# Sequence changes in a minibinder against the putative hydrolase YxeP

The target was the putative hydrolase YxeP from Clostridium.

Target sequence: MNEIVNKQKSEFHVEIIIKGKGGHSSTPHKTRNPIIIGFEIINAINAKLAYQFDSFDDFTLVPTAFEAGAKENIIPEEAKVTYQGVFVDFSYSKILYELISKTSEAISVLYGANTEISFKNS

Starting binder sequence: SEPVVSFNQVRLRLDPRDPRGGLRRLALALARLLERAARRAGPEDRRELRRVARRARRFARRMARRAS

This is the structural model for those sequences.
Amino acid sequence: MNEIVNKQKSEFHVEIIIKGKGGHSSTPHKTRNPIIIGFEIINAINAKLAYQFDSFDDFTLVPTAFEAGAKENIIPEEAKVTYQGVFVDFSYSKILYELISKTSEAISVLYGANTEISFKNS
Amino acid sequence: SEPVVSFNQVRLRLDPRDPRGGLRRLALALARLLERAARRAGPEDRRELRRVARRARRFARRMARRAS
């Protein structure tokens, strides 16, 4: 019963840095817009979560921030998507990290971009 | 900081207590921006941008649905 006394929810934080190819917004075909790629990653993660888990899996995994750009008319070189996961069973930490990492990499490669993943535990 | 969603800039913080609502808002904002960009693009780029916009609108509808 020590399990019950020590159980509390863990917070898992992952940042996805999507490195695309910027440029002028008037010539989007010369760019690989990390904002679009970031959305595709979010969409793909959502699909994989629905595919891989069911109602008995007790965790949450949600994006909490999406950031890119600073200049008008310039498509940015990179974007950042931040995810927060919450769970009691610590085995989800590795499972969710791998899901995010592999999905982000696959989508970025599909679009000719790169990702960098950083894990922050709090 | 104030939320910003444009083709050249996104700054959005999502409430983890209402993740579906935040994701719906992001997807709708992005769809509108992609349609705007598509109107300025050449034919092949226009098709791709509109395809992504349709995916974003479908995603937003999915986030709006309740499981009941």

All structures were computed rather than measured, so every effect on binding is a prediction.

1. The binding prediction for N8F, Q9Y and A27L together was a loss relative to the starting design, the first baseline. In the binder's loop, Asn8 had rested against target Asn73 and Ile74 and hydrogen-bonded to the Ile74 backbone. Phe8, whose side chain cannot make that bond, only grazed target Ala68 and Gly69. Binder Tyr9 met target Glu67 instead of Gly69, Leu27 reached target Phe39, and the pose shifted. Losing the loop's anchor may have outweighed the added packing.

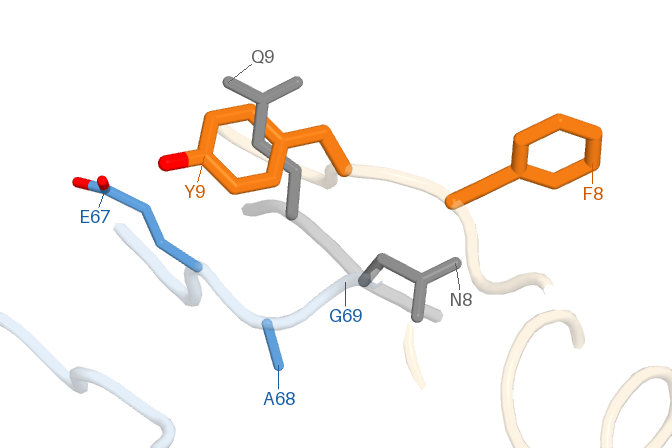
N8F and Q9Y near target Glu67, Ala68 and Gly69, with the old binder laid onto the new pose (old side chains gray, new ones orange, target residues blue). Here and below, any dashes link polar atoms that lie close in one sampled model; the text follows the consensus of the predictions, so the two can differ.

2. The predicted outcome of A27H was no real change in binding, and the baseline was kept. Ala27, in the binder's first helix, had only brushed target Phe39, whereas the longer, polar histidine hydrogen-bonded to target Asn43. Packing gained elsewhere came with losses, including that of binder Leu26 against target Phe66, and these effects may have cancelled.

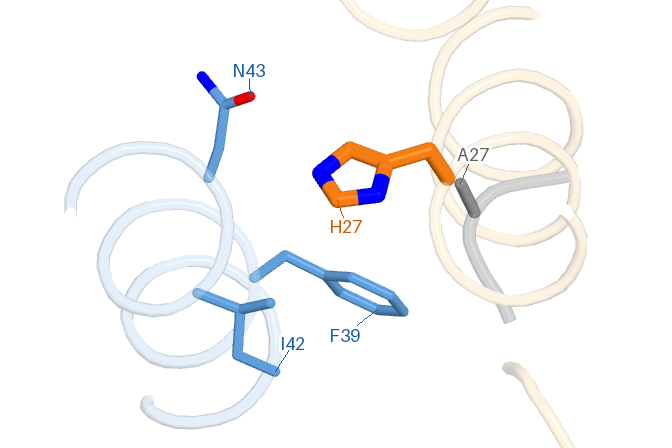
A27H beside target Phe39, Ile42 and Asn43.

3. With N8V, L14N and D45L in place, the baseline remained the better predicted binder by far. The variant could not be placed reliably on the target. It lacked the side chains through which binder Asn8 and Asp45 had hydrogen-bonded to target Ile74 and His29, and put a polar residue where Leu14 had lain against target Pro63 and Thr64. Any of these could have contributed.

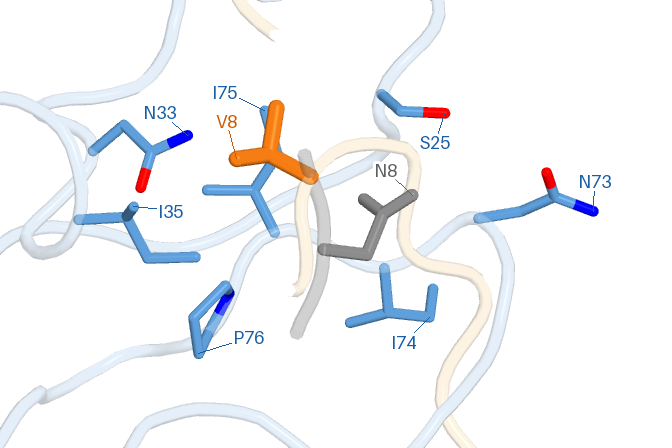
N8V near target Asn73, Ile74 and Ile75, with the variant laid onto the earlier design's pose.

4. Q9H, L12V and F59I together were expected to weaken the complex, and no dependable binding arrangement emerged. In the baseline, binder Gln9 touched target Gly69, Leu12 paired with the backbone of target Phe66, and Phe59 in the second helix covered target Phe39, Asn43 and Asn46. Isoleucine may have covered that helical surface less well than a flat ring, but its effect was not isolated.

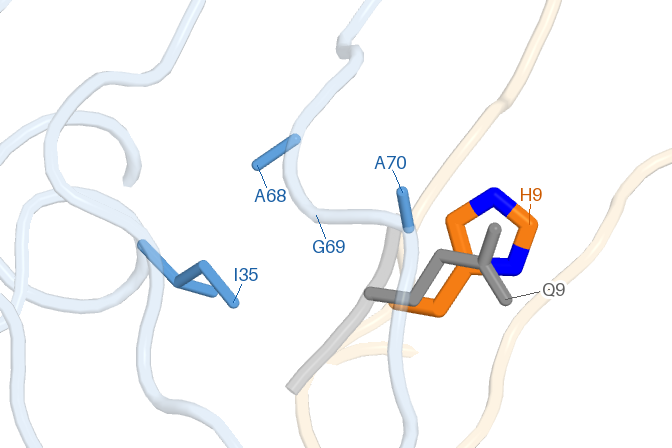
Q9H beside target Ala68, Gly69 and Ala70.

5. Modelling indicated that V52L left the strength of the interface about the same, so the change was not kept. Both valine and leucine at this site in the binder's second helix leaned on target Ile36. The slightly larger aliphatic side chain apparently fitted but found no new partner.

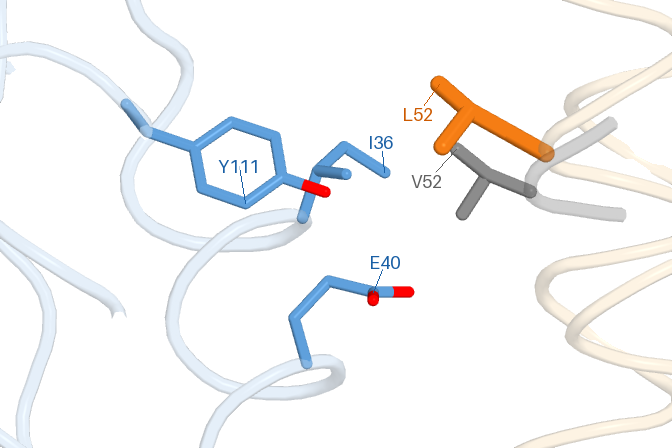
V52L beside target Ile36, Glu40 and Tyr111.

6. For the binder in complex with YxeP, the combination of R11A, L12I and L23T was predicted to reduce affinity. The variant's position on the target was uncertain. Previously, binder Arg11 had skimmed target Phe66 and Glu67, Leu12 had paired with the target Phe66 backbone, and Leu23 had rested on target Pro63. A smaller, more polar threonine may have suited that proline poorly, although the other changes could also have mattered.

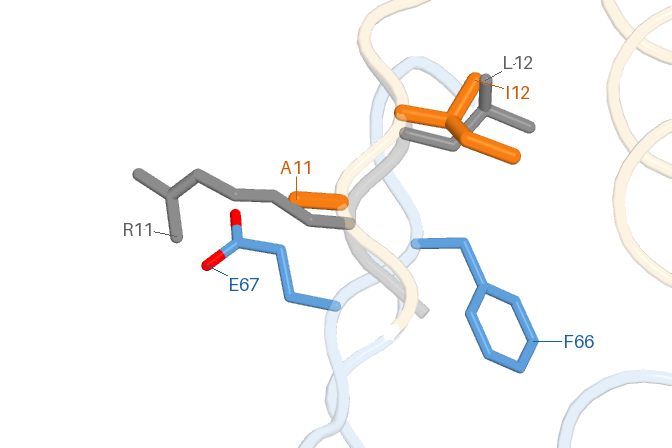
L12I and R11A beside target Phe66 and Glu67.

7. The binding prediction for V10L was a gain, and this variant became the baseline. In the binder's second strand, Leu10 kept valine's backbone hydrogen bond to target Ala68 and its contact with Phe66, but not that with Ile35. The preceding binder loop rearranged: Ser6 and Phe7 reached target Glu72, while hydrogen bonds to target Asn33 and Ile74 disappeared. The longer side chain may therefore have helped indirectly, by reseating the loop.

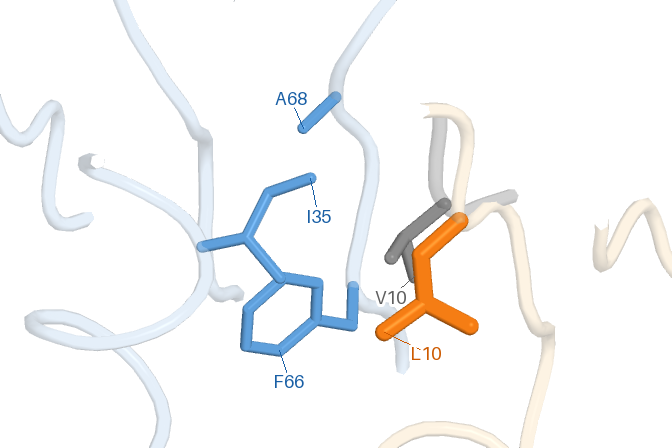
V10L beside target Ile35, Phe66 and Ala68.

8. The computed outcome of F7L, L12I and S68Q was a gain in binding, and all three were carried forward. Binder Leu7 retained contact with target Glu72 but gave up the ring's contacts with Ser25 and Asn73. Binder Ile12 preserved the backbone pairing with target Phe66, and residue 68 made no lasting contact in either form. Isoleucine generally favors strands, but the contacts did not explain the gain.

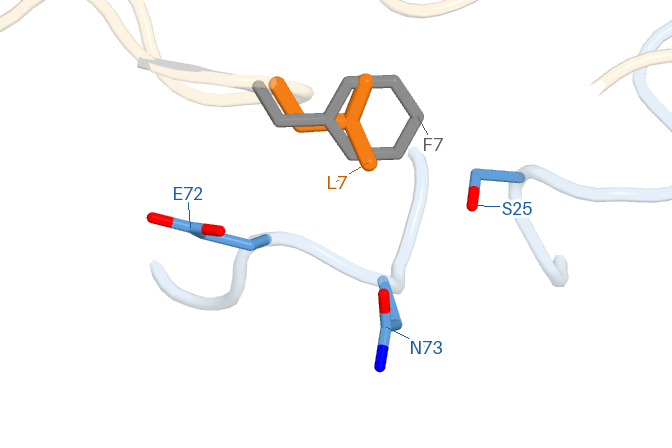
F7L beside target Ser25, Glu72 and Asn73.

9. When V5K, D45M and R66K were introduced, the baseline was predicted to be much the better binder. In the binder's second helix, Met45 still lay against target Pro28 and His29 but lost aspartate's hydrogen bond to His29. Binder positions 5 and 66 had no stable target contact before or after, yet Leu7 and Asn8 released target Glu72. Either loss could have contributed.

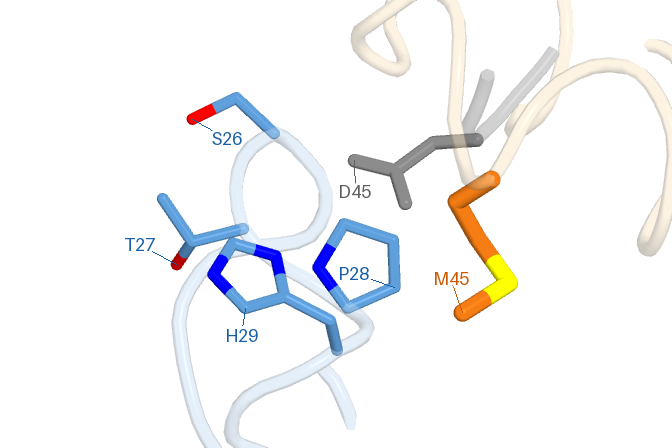
D45M beside target Pro28 and His29.

10. N8Y was expected to weaken the complex greatly. In this baseline, binder Asn8 hydrogen-bonded to the backbone of target Glu72 and nestled against Glu72, Ile74 and Ile75. Tyrosine kept the isoleucine contacts and reached target Ser25 and Asn73, but the hydrogen bond vanished, and binder Ser6 and Leu7 also left Glu72. A small amide able to bond to exposed backbone seemed more useful here than a large ring.

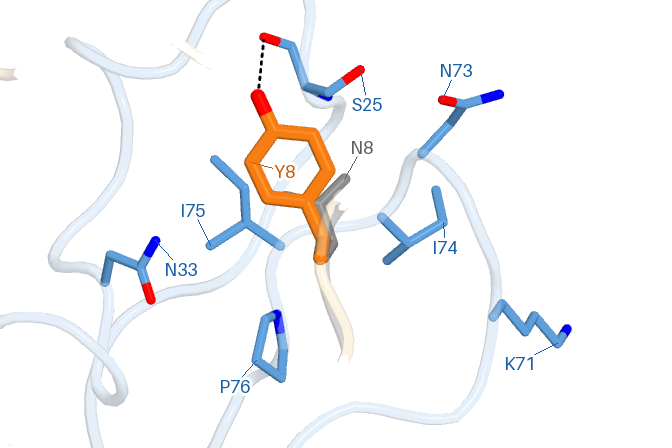
N8Y beside target Ser25, Asn73, Ile74 and Ile75.

11. Modelling indicated that L30F severely weakened the interface. Leu30, in the binder's first helix, had sat against target Phe39, and the phenylalanine variant had no reliable placement. The ring may have been hard to accommodate among this baseline's side chains, but there were no dependable contacts to show why.

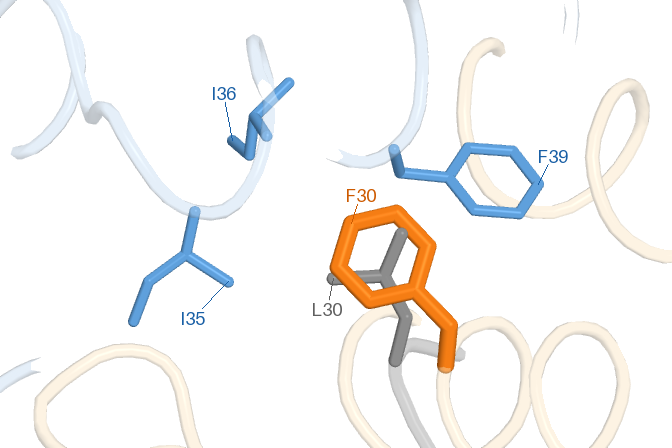
L30F beside target Ile35, Ile36 and Phe39.

12. In the complex, I12M, P19D and F59K together were predicted to reduce affinity sharply, leaving the binding geometry unresolved. Binder Ile12 had paired with target Phe66, Pro19 had touched target Val62, and Phe59 had spanned target Phe39, Asn43 and Asn46. Placing charges beside the nonpolar valine and phenylalanine was a plausible cost, since charged groups are hard to strip of water.

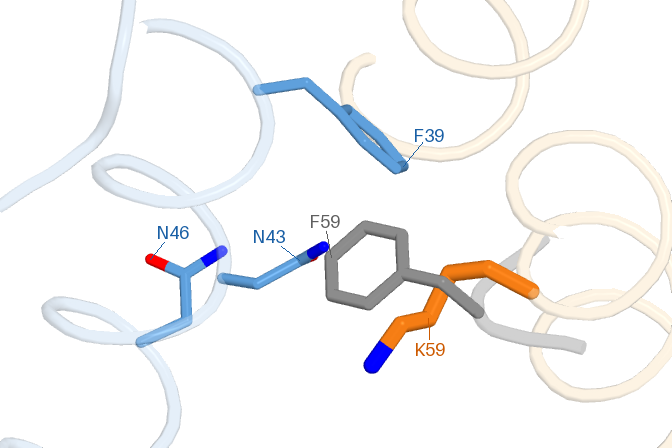
F59K beside target Phe39, Asn43 and Asn46.

13. The binding prediction for R40G was a large loss. Arg40, in the binder's first helix, had only glanced off target Ser26 and Asn73, and glycine made no lasting contact. However, binder Ser6 and Leu7 lost target Glu72, and Gln9 lost target Ala70. Glycine tends to destabilize helices, so the change may have removed support for the binder's loop.

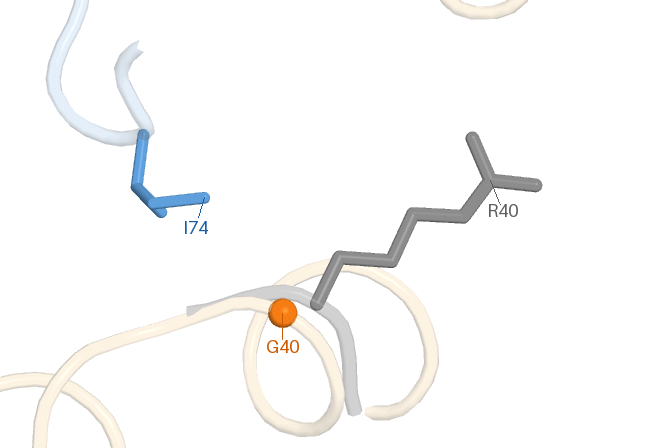
R40G near target Ile74, with the old binder laid onto the new pose.

14. The predicted outcome of I12V, L23V and F59Y was a large loss of binding, with no well-defined complex. The valines shortened binder side chains next to target Phe66 and Pro63, while tyrosine added a hydroxyl to the ring that had faced target Phe39, Asn43 and Asn46. Although each change was chemically conservative, the combination was poorly tolerated, and the cause could not be assigned.

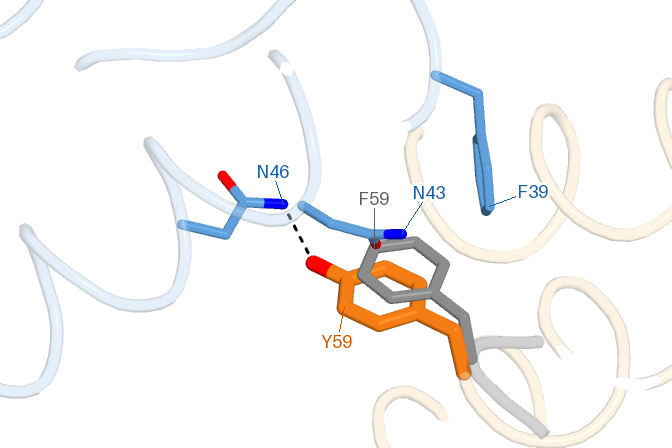
F59Y beside target Phe39, Asn43 and Asn46.

15. With Q9R in place, the baseline stayed far ahead in predicted binding. Binder Gln9 had lain along target Gly69 and Ala70 and hydrogen-bonded to the Ala70 backbone, whereas arginine scarcely reached target Ala68. Binder Arg11 gained contact with target Glu67, but the loop lost packing and its hydrogen bond at target Glu72. In this design, the longer, charged side chain apparently unsettled the neighboring loop.

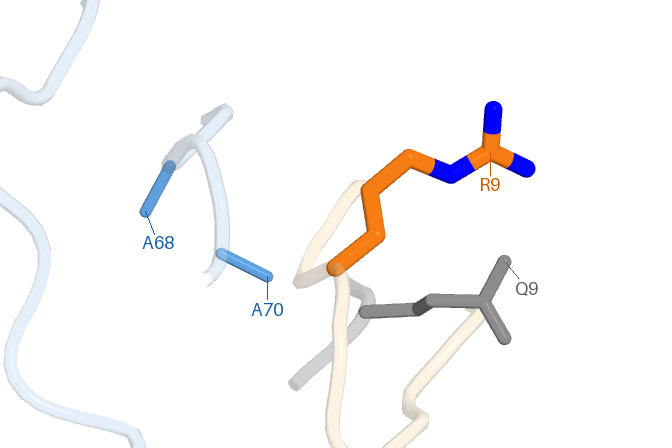
Q9R near target Ala68 and Ala70, with the old binder laid onto the new pose.

16. L7N, D45Q and R62Q were expected to weaken the complex substantially. Binder Asn7 only brushed target Asn73, and residues 6 to 8 let go of target Glu72. Binder Gln45 stayed against target Pro28 and His29 without aspartate's hydrogen bond, and Gln62 lost arginine's faint contact with target Asn43. The pattern resembled variant 9, again without isolating a cause.

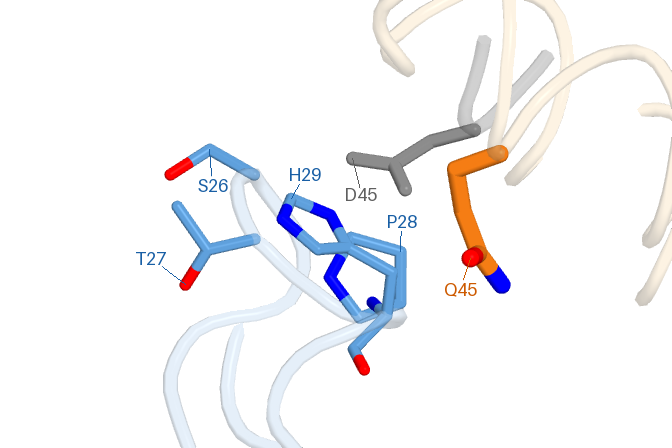
D45Q beside target Pro28 and His29.

17. Modelling indicated that P3V, L30F and L34F greatly strengthened the interface, and this variant became the baseline. Binder Leu30 had contacted target Phe39, whereas Phe30 reached Ile35, Phe39, Ile42 and Phe66. One helical turn away, binder Phe34 extended leucine's contact with target Ile36 to Ile35 and Phe39. Residue 3 of the binder made no persistent contact before or after. The rings appeared to fill a broad hydrophobic patch together. Because L30F alone had been strongly unfavorable, its fit presumably depended on L34F, P3V or both.

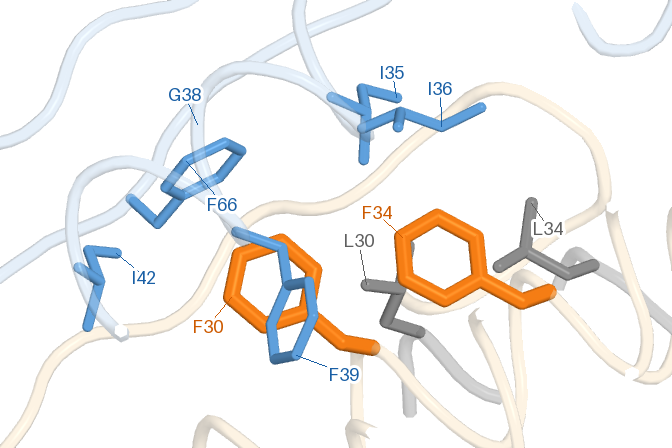
L30F and L34F beside target Ile35, Ile36, Phe39, Ile42 and Phe66.

18. For the binder in complex with YxeP, the combination of V4P, Q9R and A27H was predicted to reduce affinity. Binder Pro4 lightly touched target Ser25, Arg9 kept glutamine's contacts with target Gly69 and Ala70, and His27 newly met target Phe39 and hydrogen-bonded to Asn43. Meanwhile, binder Phe34 lost target Ile35, and Asp45 lost target Pro28. Disturbed packing may have outweighed the added hydrogen bond, and the baseline was kept.

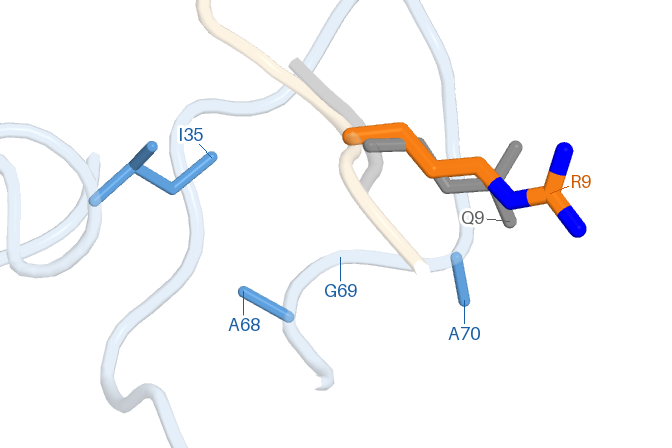
Q9R beside target Ile35, Ala68, Gly69 and Ala70.

The best design overall was variant 17, which carried P3V, F7L, V10L, L12I, L30F, L34F and S68Q and was predicted to bind far better than the starting design.

Final binder sequence: SEVVVSLNQLRIRLDPRDPRGGLRRLALAFARLFERAARRAGPEDRRELRRVARRARRFARRMARRAQ

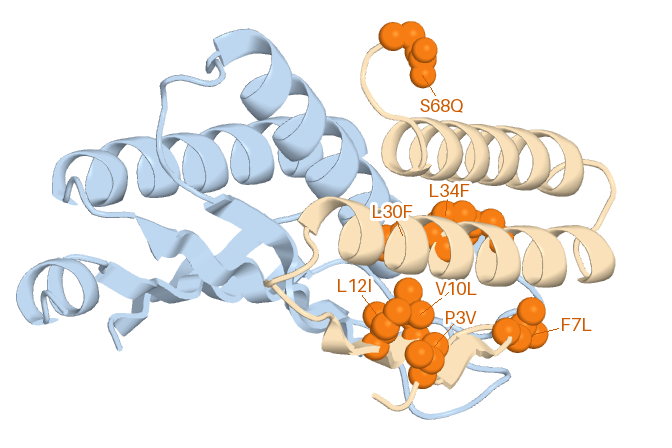
The final complex, with the target pale blue, the binder pale orange and the side chains that differ from the start as orange spheres.

The predictions favored a binder that paired a strand with the target and covered the adjacent hydrophobic patch. Binder Leu10, Ile12 and Leu14 made backbone hydrogen bonds to target Ala68, Phe66 and Thr64, respectively, and carried aliphatic side chains, with leucine preferred over valine at position 10. Aromatic rings at binder positions 30 and 34, introduced together with Val3, covered target Ile35, Ile36, Phe39, Ile42 and Phe66. Nonpolar binder Pro19, Leu23 and Leu26 extended the packing to target Val62 and Pro63.

At the edges, the predictions favored a binder loop seated on target Glu72, with Leu7, a small hydrogen-bonding amide at position 8 and glutamine at position 9. They also favored retaining binder Arg40 and, less certainly, Asp45 and Phe59, which were replaced only alongside other changes. The binder changes they disfavored were an aromatic ring at position 8, arginine at 9, glycine at 40, phenylalanine at 30 on its own and, on the evidence of combined changes, polar or charged side chains at positions 14, 19, 23 and 59.